# Design review: a nanobody against a tetratricopeptide repeat protein

Target, a tetratricopeptide repeat protein from a Candidatus Melainabacteria bacterium: MTGSVEPTIEERLQRALATLMEMVGDDHPHTALAQMRLGDYYYERAHYSKCHPYYVSVLEKHQKLYGMDTIETAMATHKLALLYHVLEKYDLAEPLYNEALRVLRKERGDYHADVLGVLKDFATMLQMTNRDAEAQELLNFAQDHLSGRWKTIPYEA

Starting nanobody (VHH): QVQLQESGGGLVQPGGSLRLSCAASGSIVLILQMGWYRQTPGNQRELVATITALGKINYADSLKGRFTISRENAENTVYLQMNSLKPEDTAIYYCKYIVALPGGSTDLYWGQGTQVTVSS

In silico complex, binder last:
Amino acid sequence: MTGSVEPTIEERLQRALATLMEMVGDDHPHTALAQMRLGDYYYERAHYSKCHPYYVSVLEKHQKLYGMDTIETAMATHKLALLYHVLEKYDLAEPLYNEALRVLRKERGDYHADVLGVLKDFATMLQMTNRDAEAQELLNFAQDHLSGRWKTIPYEA
Amino acid sequence: QVQLQESGGGLVQPGGSLRLSCAASGSIVLILQMGWYRQTPGNQRELVATITALGKINYADSLKGRFTISRENAENTVYLQMNSLKPEDTAIYYCKYIVALPGGSTDLYWGQGTQVTVSS
């Protein structure tokens, strides 16, 4: 007999996804959201190999459901970029950061929190790869909207 | 939030050694990079050494062989072993962390700096 104890967070998320798959199918916004929640759960615990297939699937579903040039797709693109960034797969992360920025700047404007979030994540990657001047250039236009520790990236290498 | 605590600075004679440490506390998913930078008056901070989550190390070319960066994962601590110190190494030394935070973001944090003085 199973189920006599409270399910874990992971088990609840897995059940929610399975239920949505059965009720509304794979290509549905609620199914994509359930996959994103599982991906986020694994990301928060640094279980990146388990995270990756969910973030890829969410991006593919958002592209199909919402189109390539939408906020929903750009946000999924950002999540996948960050995943590759923390895996130190910078060649895979960089084009995704640029694509997310392209769409979000167009849809939200240059100073929206969503745009600043992508800029900060991309800038940290540039600093990790000894591209500090590029990180500074990326952030220059938004200096008035950044905290003090981000207002000036302090040096040349 | 994340807080950094630096220690190990001070006054030392030429040829001496110091070991700097910097510990991070707070809610962190992963420390992506730990590093040491230094700054003299009138100049920008310059790279000393960095180490990534996967263990990739980078040193400033001029410091290669004299300084060693290392990390202690269990305590979120980075070290800088500085040997054969010269008066030119006199500076404020800063630790810097780049971290992945809960909620799917990254951020950077600087320590307050610790003075290293190499005197005759």

The site is mostly helical. It runs from target Tyr43, Glu44 and Tyr48, across Val86, Glu88 and the stretch from Lys120 to Met128, to Arg149, Trp150 and the tail beyond. The binder meets it with all three CDR loops and some framework. Residues are numbered sequentially along each chain, not by an antibody scheme.

Nothing here is measured in a lab: structures and outcomes alike are computer predictions. Each variant is built on and compared with the baseline, the best design up to that point.

## CDR3 along Asp121, Arg149 and Trp150

D107W replaces a CDR3 aspartate that forms a salt bridge with target Arg149 and both hydrogen-bonds to and rests against Trp150. The binder's predicted grip is greatly loosened, and no reliable binding arrangement emerges. Tryptophan removes the charge and adds bulk, either of which could upset this pairing.

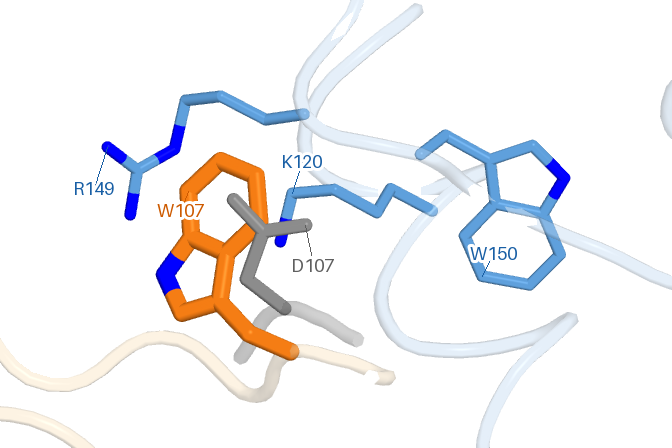
D107W beside target Lys120, Arg149 and Trp150, with the old side chain gray, the new one orange and target residues blue. In every panel, a dashed line is a polar contact in that particular model; the discussion ignores those that don't recur across predictions.

L30V/T106I changes a CDR1 leucine lying against target Tyr48 and a CDR3 threonine hydrogen-bonded to target Asp121 and Thr124. After these replacements, the binder is expected to bind far more loosely, and its placement is uncertain. Isoleucine lacks threonine's hydroxyl and valine has less reach than leucine, so either could be responsible.

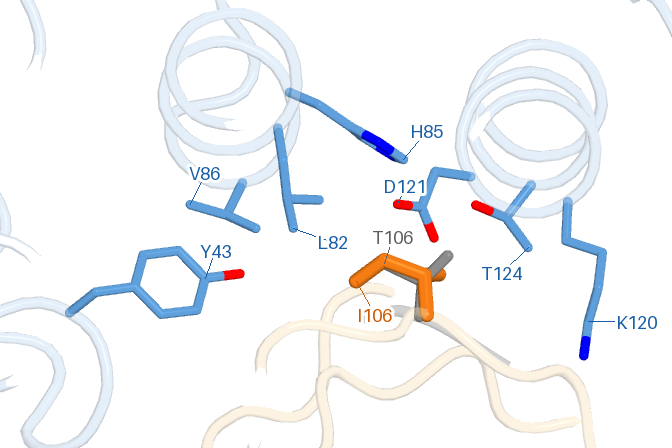
T106I, overlaid on the baseline pose, near target Lys120, Asp121 and Thr124.

S105D/D107N alters a serine that grazes target Leu82 and Asp121, along with the aspartate paired with target Arg149. The predicted complex is far looser than the baseline's, with no dependable geometry. Asparagine keeps the size but cannot form the salt bridge, while the new aspartate may repel target Asp121. The two effects cannot be separated.

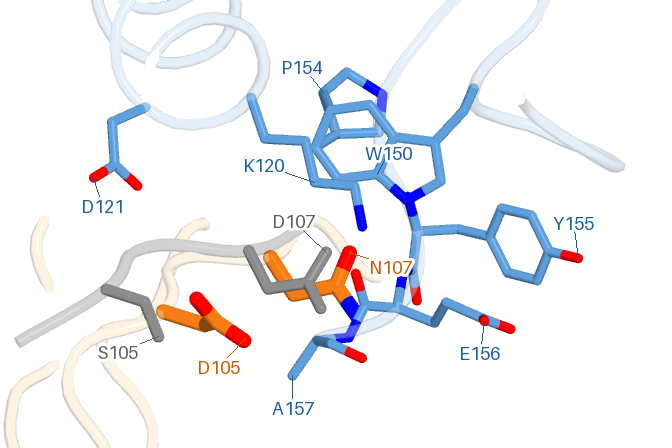
S105D/D107N with target Lys120, Asp121, Trp150 and Pro154 through Ala157.

L108R replaces a leucine that nestles against target Arg149 and Trp150 and hydrogen-bonds to Arg149 through its backbone. According to the prediction, this variant binds much worse, without a well-defined pose. A long cation plausibly fits poorly in a nonpolar niche beside another arginine.

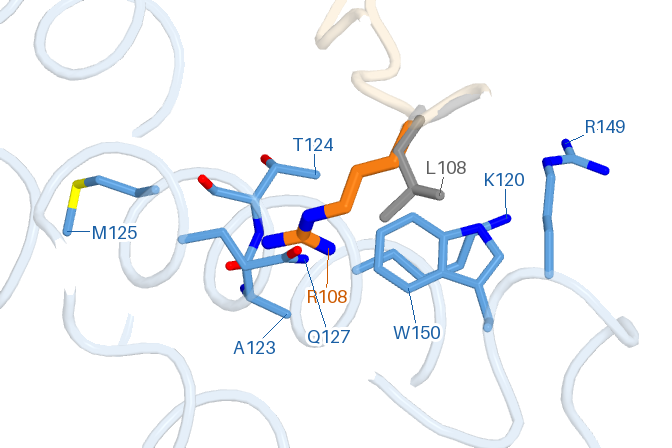
L108R, overlaid on the baseline pose, among target Thr124, Gln127, Arg149 and Trp150.

L108I exchanges that same leucine on Arg149 and Trp150 for its isomer. Under this replacement, predicted affinity moves downward. Ile108 touches target Thr124 instead, losing the original contacts, backbone hydrogen bond included. Hydrophobicity alone seems insufficient: branching next to the backbone may spoil the fit.

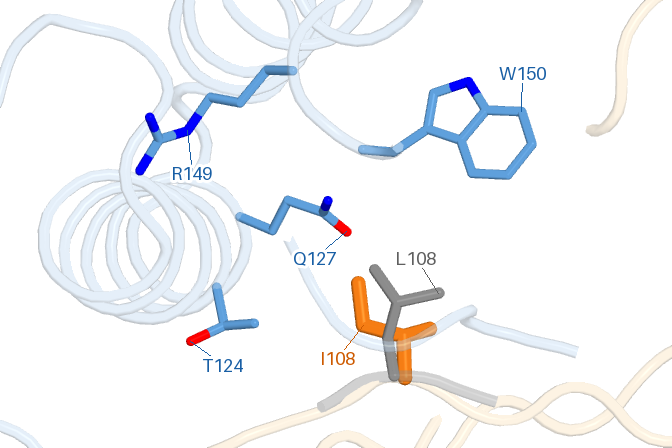
L108I with target Thr124, Gln127, Arg149 and Trp150.

## The Val86–Met128 surface and the Glu44 edge

The baseline is still the starting design. L32F enlarges a CDR1 leucine seated on target Val86 and Met128. The variant's predicted affinity falls sharply, and it cannot be placed with confidence. The patch is nonpolar, but probably has too little room for a rigid ring.

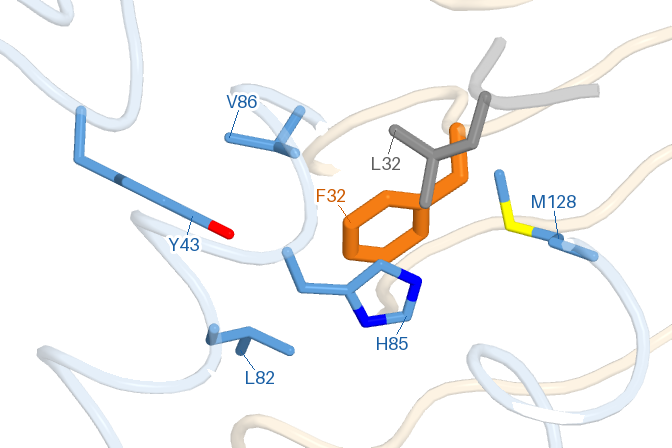
L32F near target His85, Val86 and Met128.

V29K/I98K puts lysines in place of a valine touching target Glu44 and an isoleucine resting on target Thr124 and Met128. The modelled grip is greatly loosened, leaving no trustworthy pose. Burying a charge at position 98 is the likelier problem, since Lys29 would have an acid nearby, but neither is tested alone.

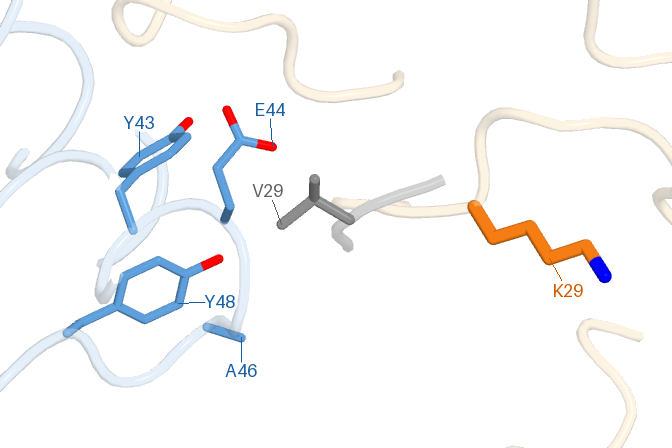
V29K, overlaid on the baseline pose, near target Tyr43, Glu44 and Tyr48.

G103F adds a ring to a CDR3 glycine whose backbone hydrogen-bonds to target Glu44. After this replacement, the binder is predicted to bind tighter, and the variant becomes the baseline. The backbone bond persists. Binder Gly104 gains its own to Glu44 and binder Gln33 bonds to the backbone of target Met128, while binder Val29 leaves Glu44. The ring makes no evident contact, so the benefit may come from a shift in the loop.

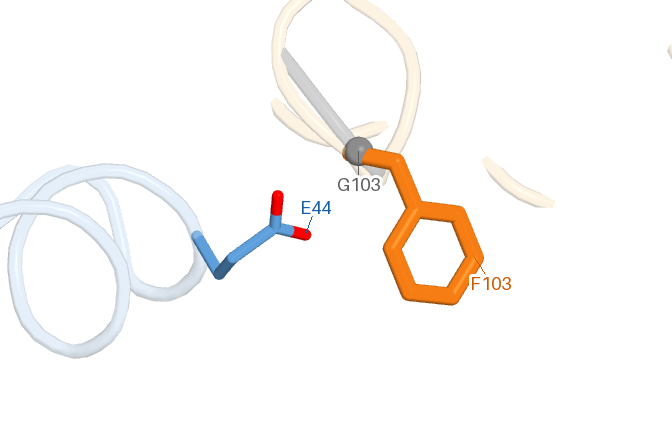
G103F beside target Glu44.

L32F, now on the Phe103 baseline, again replaces the leucine on target Val86 and Met128. The predicted complex is far looser than the baseline's, and its arrangement is unresolved. The same result in both backgrounds supports a local limit on size or shape.

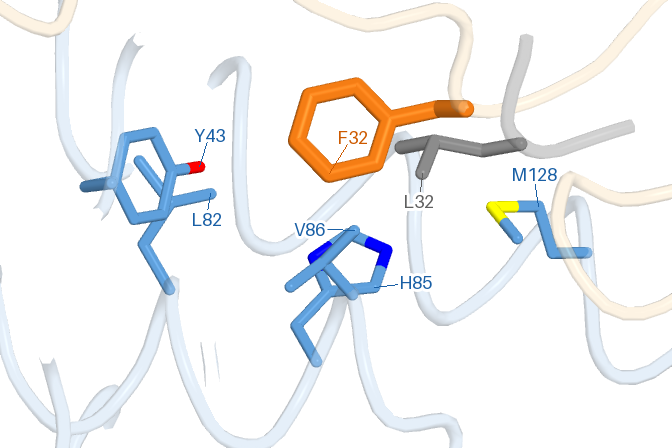
L32F in the Phe103 background, near target His85, Val86 and Met128.

L30E/A100R changes the leucine against target Tyr48 and an alanine that only brushes target Tyr43 and Val86. According to the prediction, this variant binds better, and both replacements are carried forward. Glu30 stays against Tyr48 and adds a hydrogen bond to it. Arg100 lies along Tyr43, forms a salt bridge with target Glu44, and hydrogen-bonds to Tyr48 and the backbone of Tyr43 and Glu44. Binder Gly104 also bonds to Tyr43. Long polar side chains appear to suit this edge, though the credit cannot be divided.

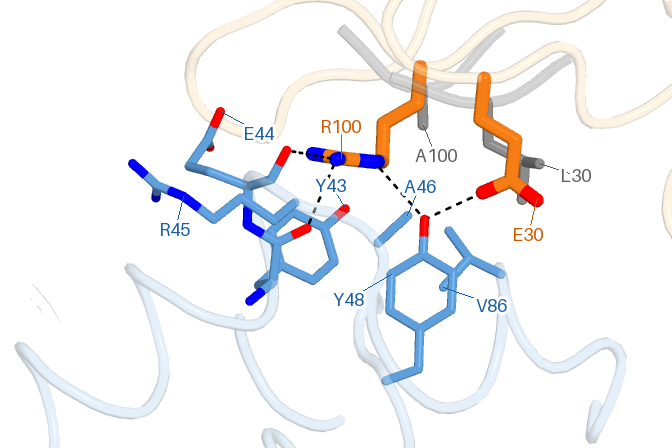
L30E/A100R with target Tyr43, Glu44, Tyr48 and Val86.

## The base, tip and flanks of CDR3

Y109K replaces a tyrosine that leans on target Arg149. Under this replacement, computed affinity moves downward. Lys109 finds no lasting partner. Binder Ile98 loses target Thr124, and binder Lys96 shifts its bond to the backbone of target Gln127. New contacts from binder Asp107 and Leu108 evidently do not compensate. An aromatic ring is probably a better neighbor for arginine than another cation.

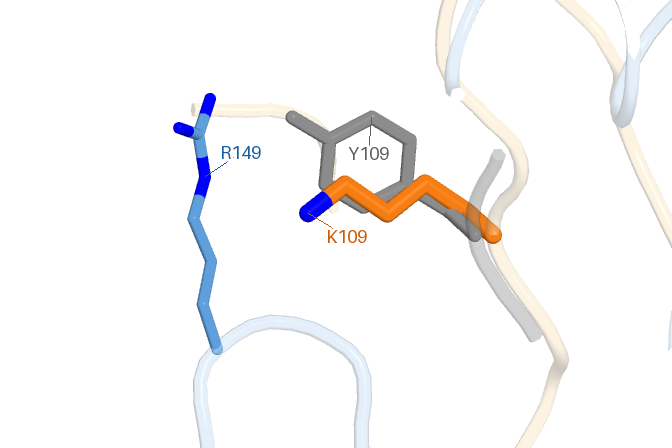
Y109K beside target Arg149.

M34S/F103G changes a CDR1 methionine with no persistent target contact and restores glycine where the backbone bonds to target Glu44. The variant's predicted affinity increases, making it the baseline. Ser34 likewise stays clear of the target, and Gly103 keeps its bond. Binder Arg100 now packs against Glu44, and binder Asp107 adds a salt bridge with target Lys120. The contacts do not reveal which replacement helps, but the ring at 103 is dispensable in this setting.

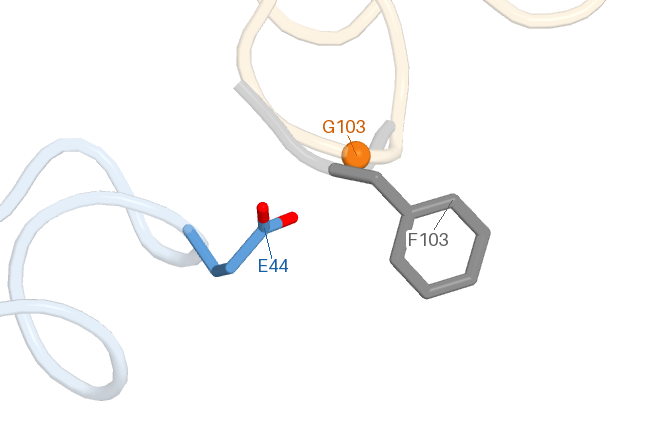
F103G beside target Glu44.

T106R replaces the threonine hydrogen-bonded to target Asp121 and Thr124. The predicted grip is greatly loosened, and no convincing complex forms. Although arginine could in principle pair with Asp121, this spot seems to need a compact hydroxyl-bearing residue, which would also fit the earlier result with isoleucine.

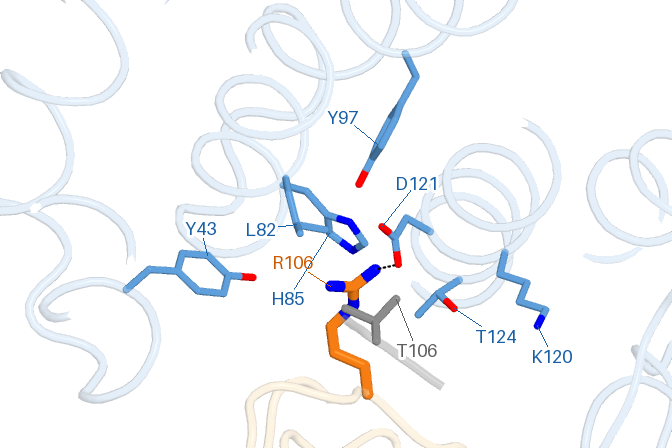
T106R among target His85, Lys120, Asp121 and Thr124.

I98R/G103S changes the isoleucine now covering target Thr124, Gln127 and Met128, and the glycine bonded to target Glu44. After these replacements, the binder is expected to bind far more loosely, with its position undetermined. Position 103 has already accepted a much larger residue, so suspicion falls on the charge at 98, though this pair does not isolate it.

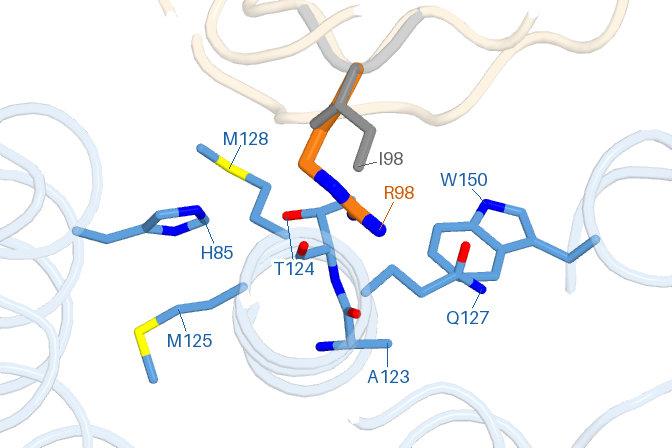
I98R, overlaid on the baseline pose, near target Thr124, Gln127 and Met128.

## CDR2 at Glu88, and the CDR3 contacts

L54V/P102E alters a CDR2 leucine that rests on target Glu88 and bonds to it through the backbone, plus a proline that skims target Glu44. The predicted complex is looser than the baseline's. Val54 keeps the Glu88 contacts and Glu102 remains marginal, but binder Asp107 loses its salt bridge with target Lys120. The local contacts explain little. A more flexible loop or repulsion from Glu44 may contribute.

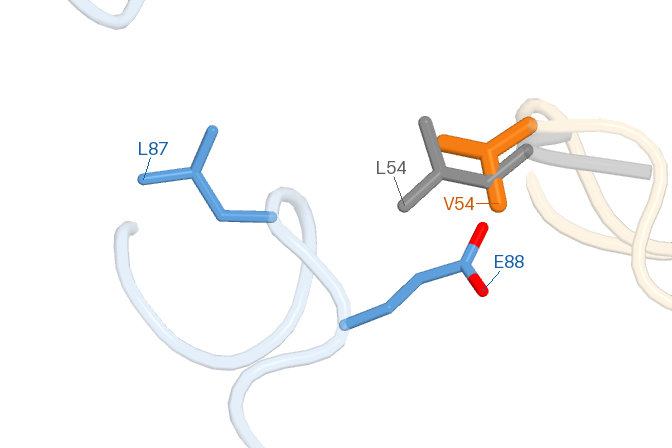
L54V beside target Leu87 and Glu88.

K56E/L108I changes a lysine at the fringe of target Glu88 and the leucine contacting target Arg149 and Trp150. According to the prediction, this variant binds much worse and has no reliable pose. L108I alone was unfavorable in the starting design, and an acid near Glu88 may add to that cost.

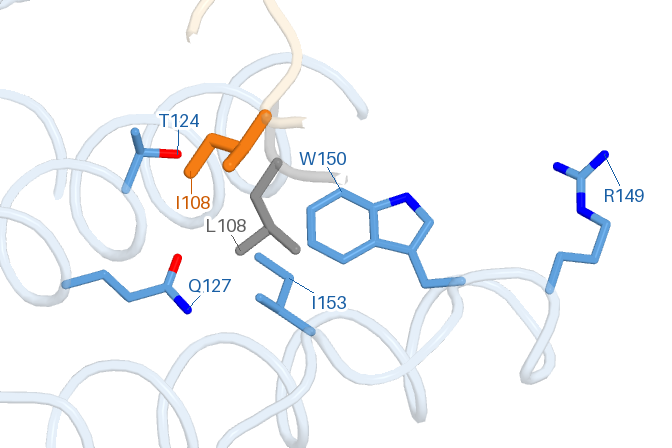
L108I with target Thr124, Gln127, Arg149, Trp150 and Ile153.

D107H replaces the aspartate that now bridges target Lys120 and Arg149 and hydrogen-bonds to Trp150. Under this replacement, predicted affinity moves steeply downward, and the binding mode is unclear. Histidine, like tryptophan and asparagine, lacks the negative charge these basic neighbors appear to call for.

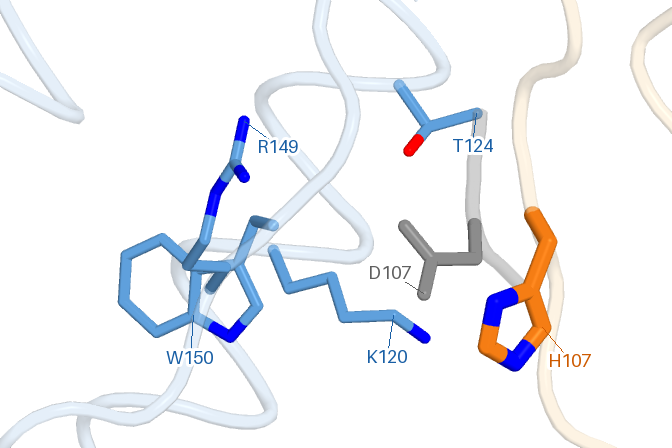
D107H among target Lys120, Thr124, Arg149 and Trp150.

L54F/R100K changes the leucine on target Glu88 and the arginine spanning target Tyr43, Glu44 and Tyr48. The variant's predicted affinity decreases greatly. Phe54 retains Glu88 and also reaches target Leu87, while Lys100 holds both tyrosines but loses Glu44. Elsewhere, binder Lys96 loses its bond to target Gln127, Thr106 its bond to Thr124, and Leu108 trades Trp150 for Gln127. Lysine may not reproduce arginine's broad hydrogen bonding, or the ring may displace the binder.

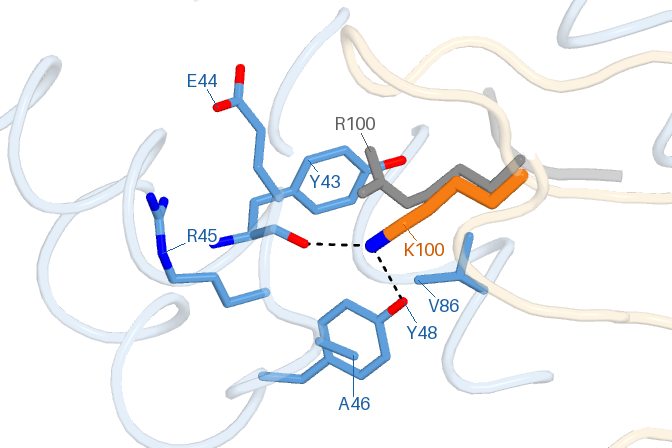
R100K with target Tyr43, Glu44, Tyr48 and Val86.

## The resulting interface

The best design carries L30E/M34S/A100R, with position 103 back at glycine. It is predicted to bind far better than the starting nanobody, with a confidently modelled interface.

Final sequence: QVQLQESGGGLVQPGGSLRLSCAASGSIVEILQSGWYRQTPGNQRELVATITALGKINYADSLKGRFTISRENAENTVYLQMNSLKPEDTAIYYCKYIVRLPGGSTDLYWGQGTQVTVSS

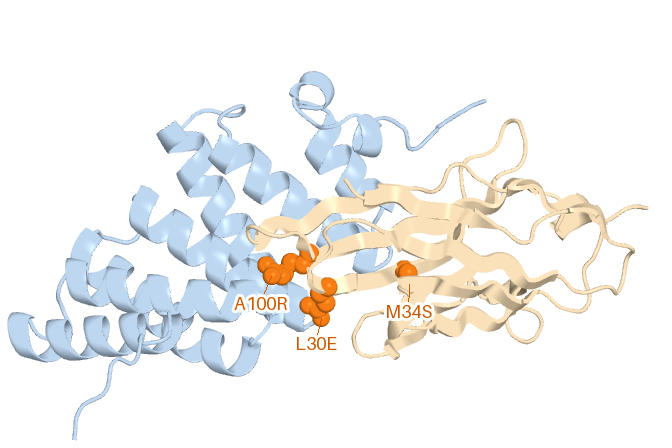
The whole final complex, with the target pale blue, the binder pale orange and side chains that differ from the start as orange spheres.

## What this target wants

The predictions favor a CDR3 with Thr106 at target Asp121 and Thr124, Asp107 between target Lys120 and Arg149, Leu108 against target Trp150, and an aromatic residue at 109 on Arg149. On the nonpolar surface around target Met128, they favor moderate aliphatic side chains: Leu32 and, on evidence from paired replacements only, Ile98.

At the edge formed by target Tyr43, Glu44 and Tyr48, they favor long hydrogen-bonding side chains, with binder Glu30 and Arg100 supported as a pair. Binder position 103 contributes through its backbone. Binder residues 52 to 54 hold target Glu88, and no variant changing Leu54 improves on the baseline.

The changes to avoid, by these predictions, are loss of the acid at 107, a ring at 32, arginine at 106 or 108, lysine at 109 and probably any positive charge at 98. Even leucine to isoleucine at 108 carries a predicted cost, so shape appears to matter here as well as chemical class.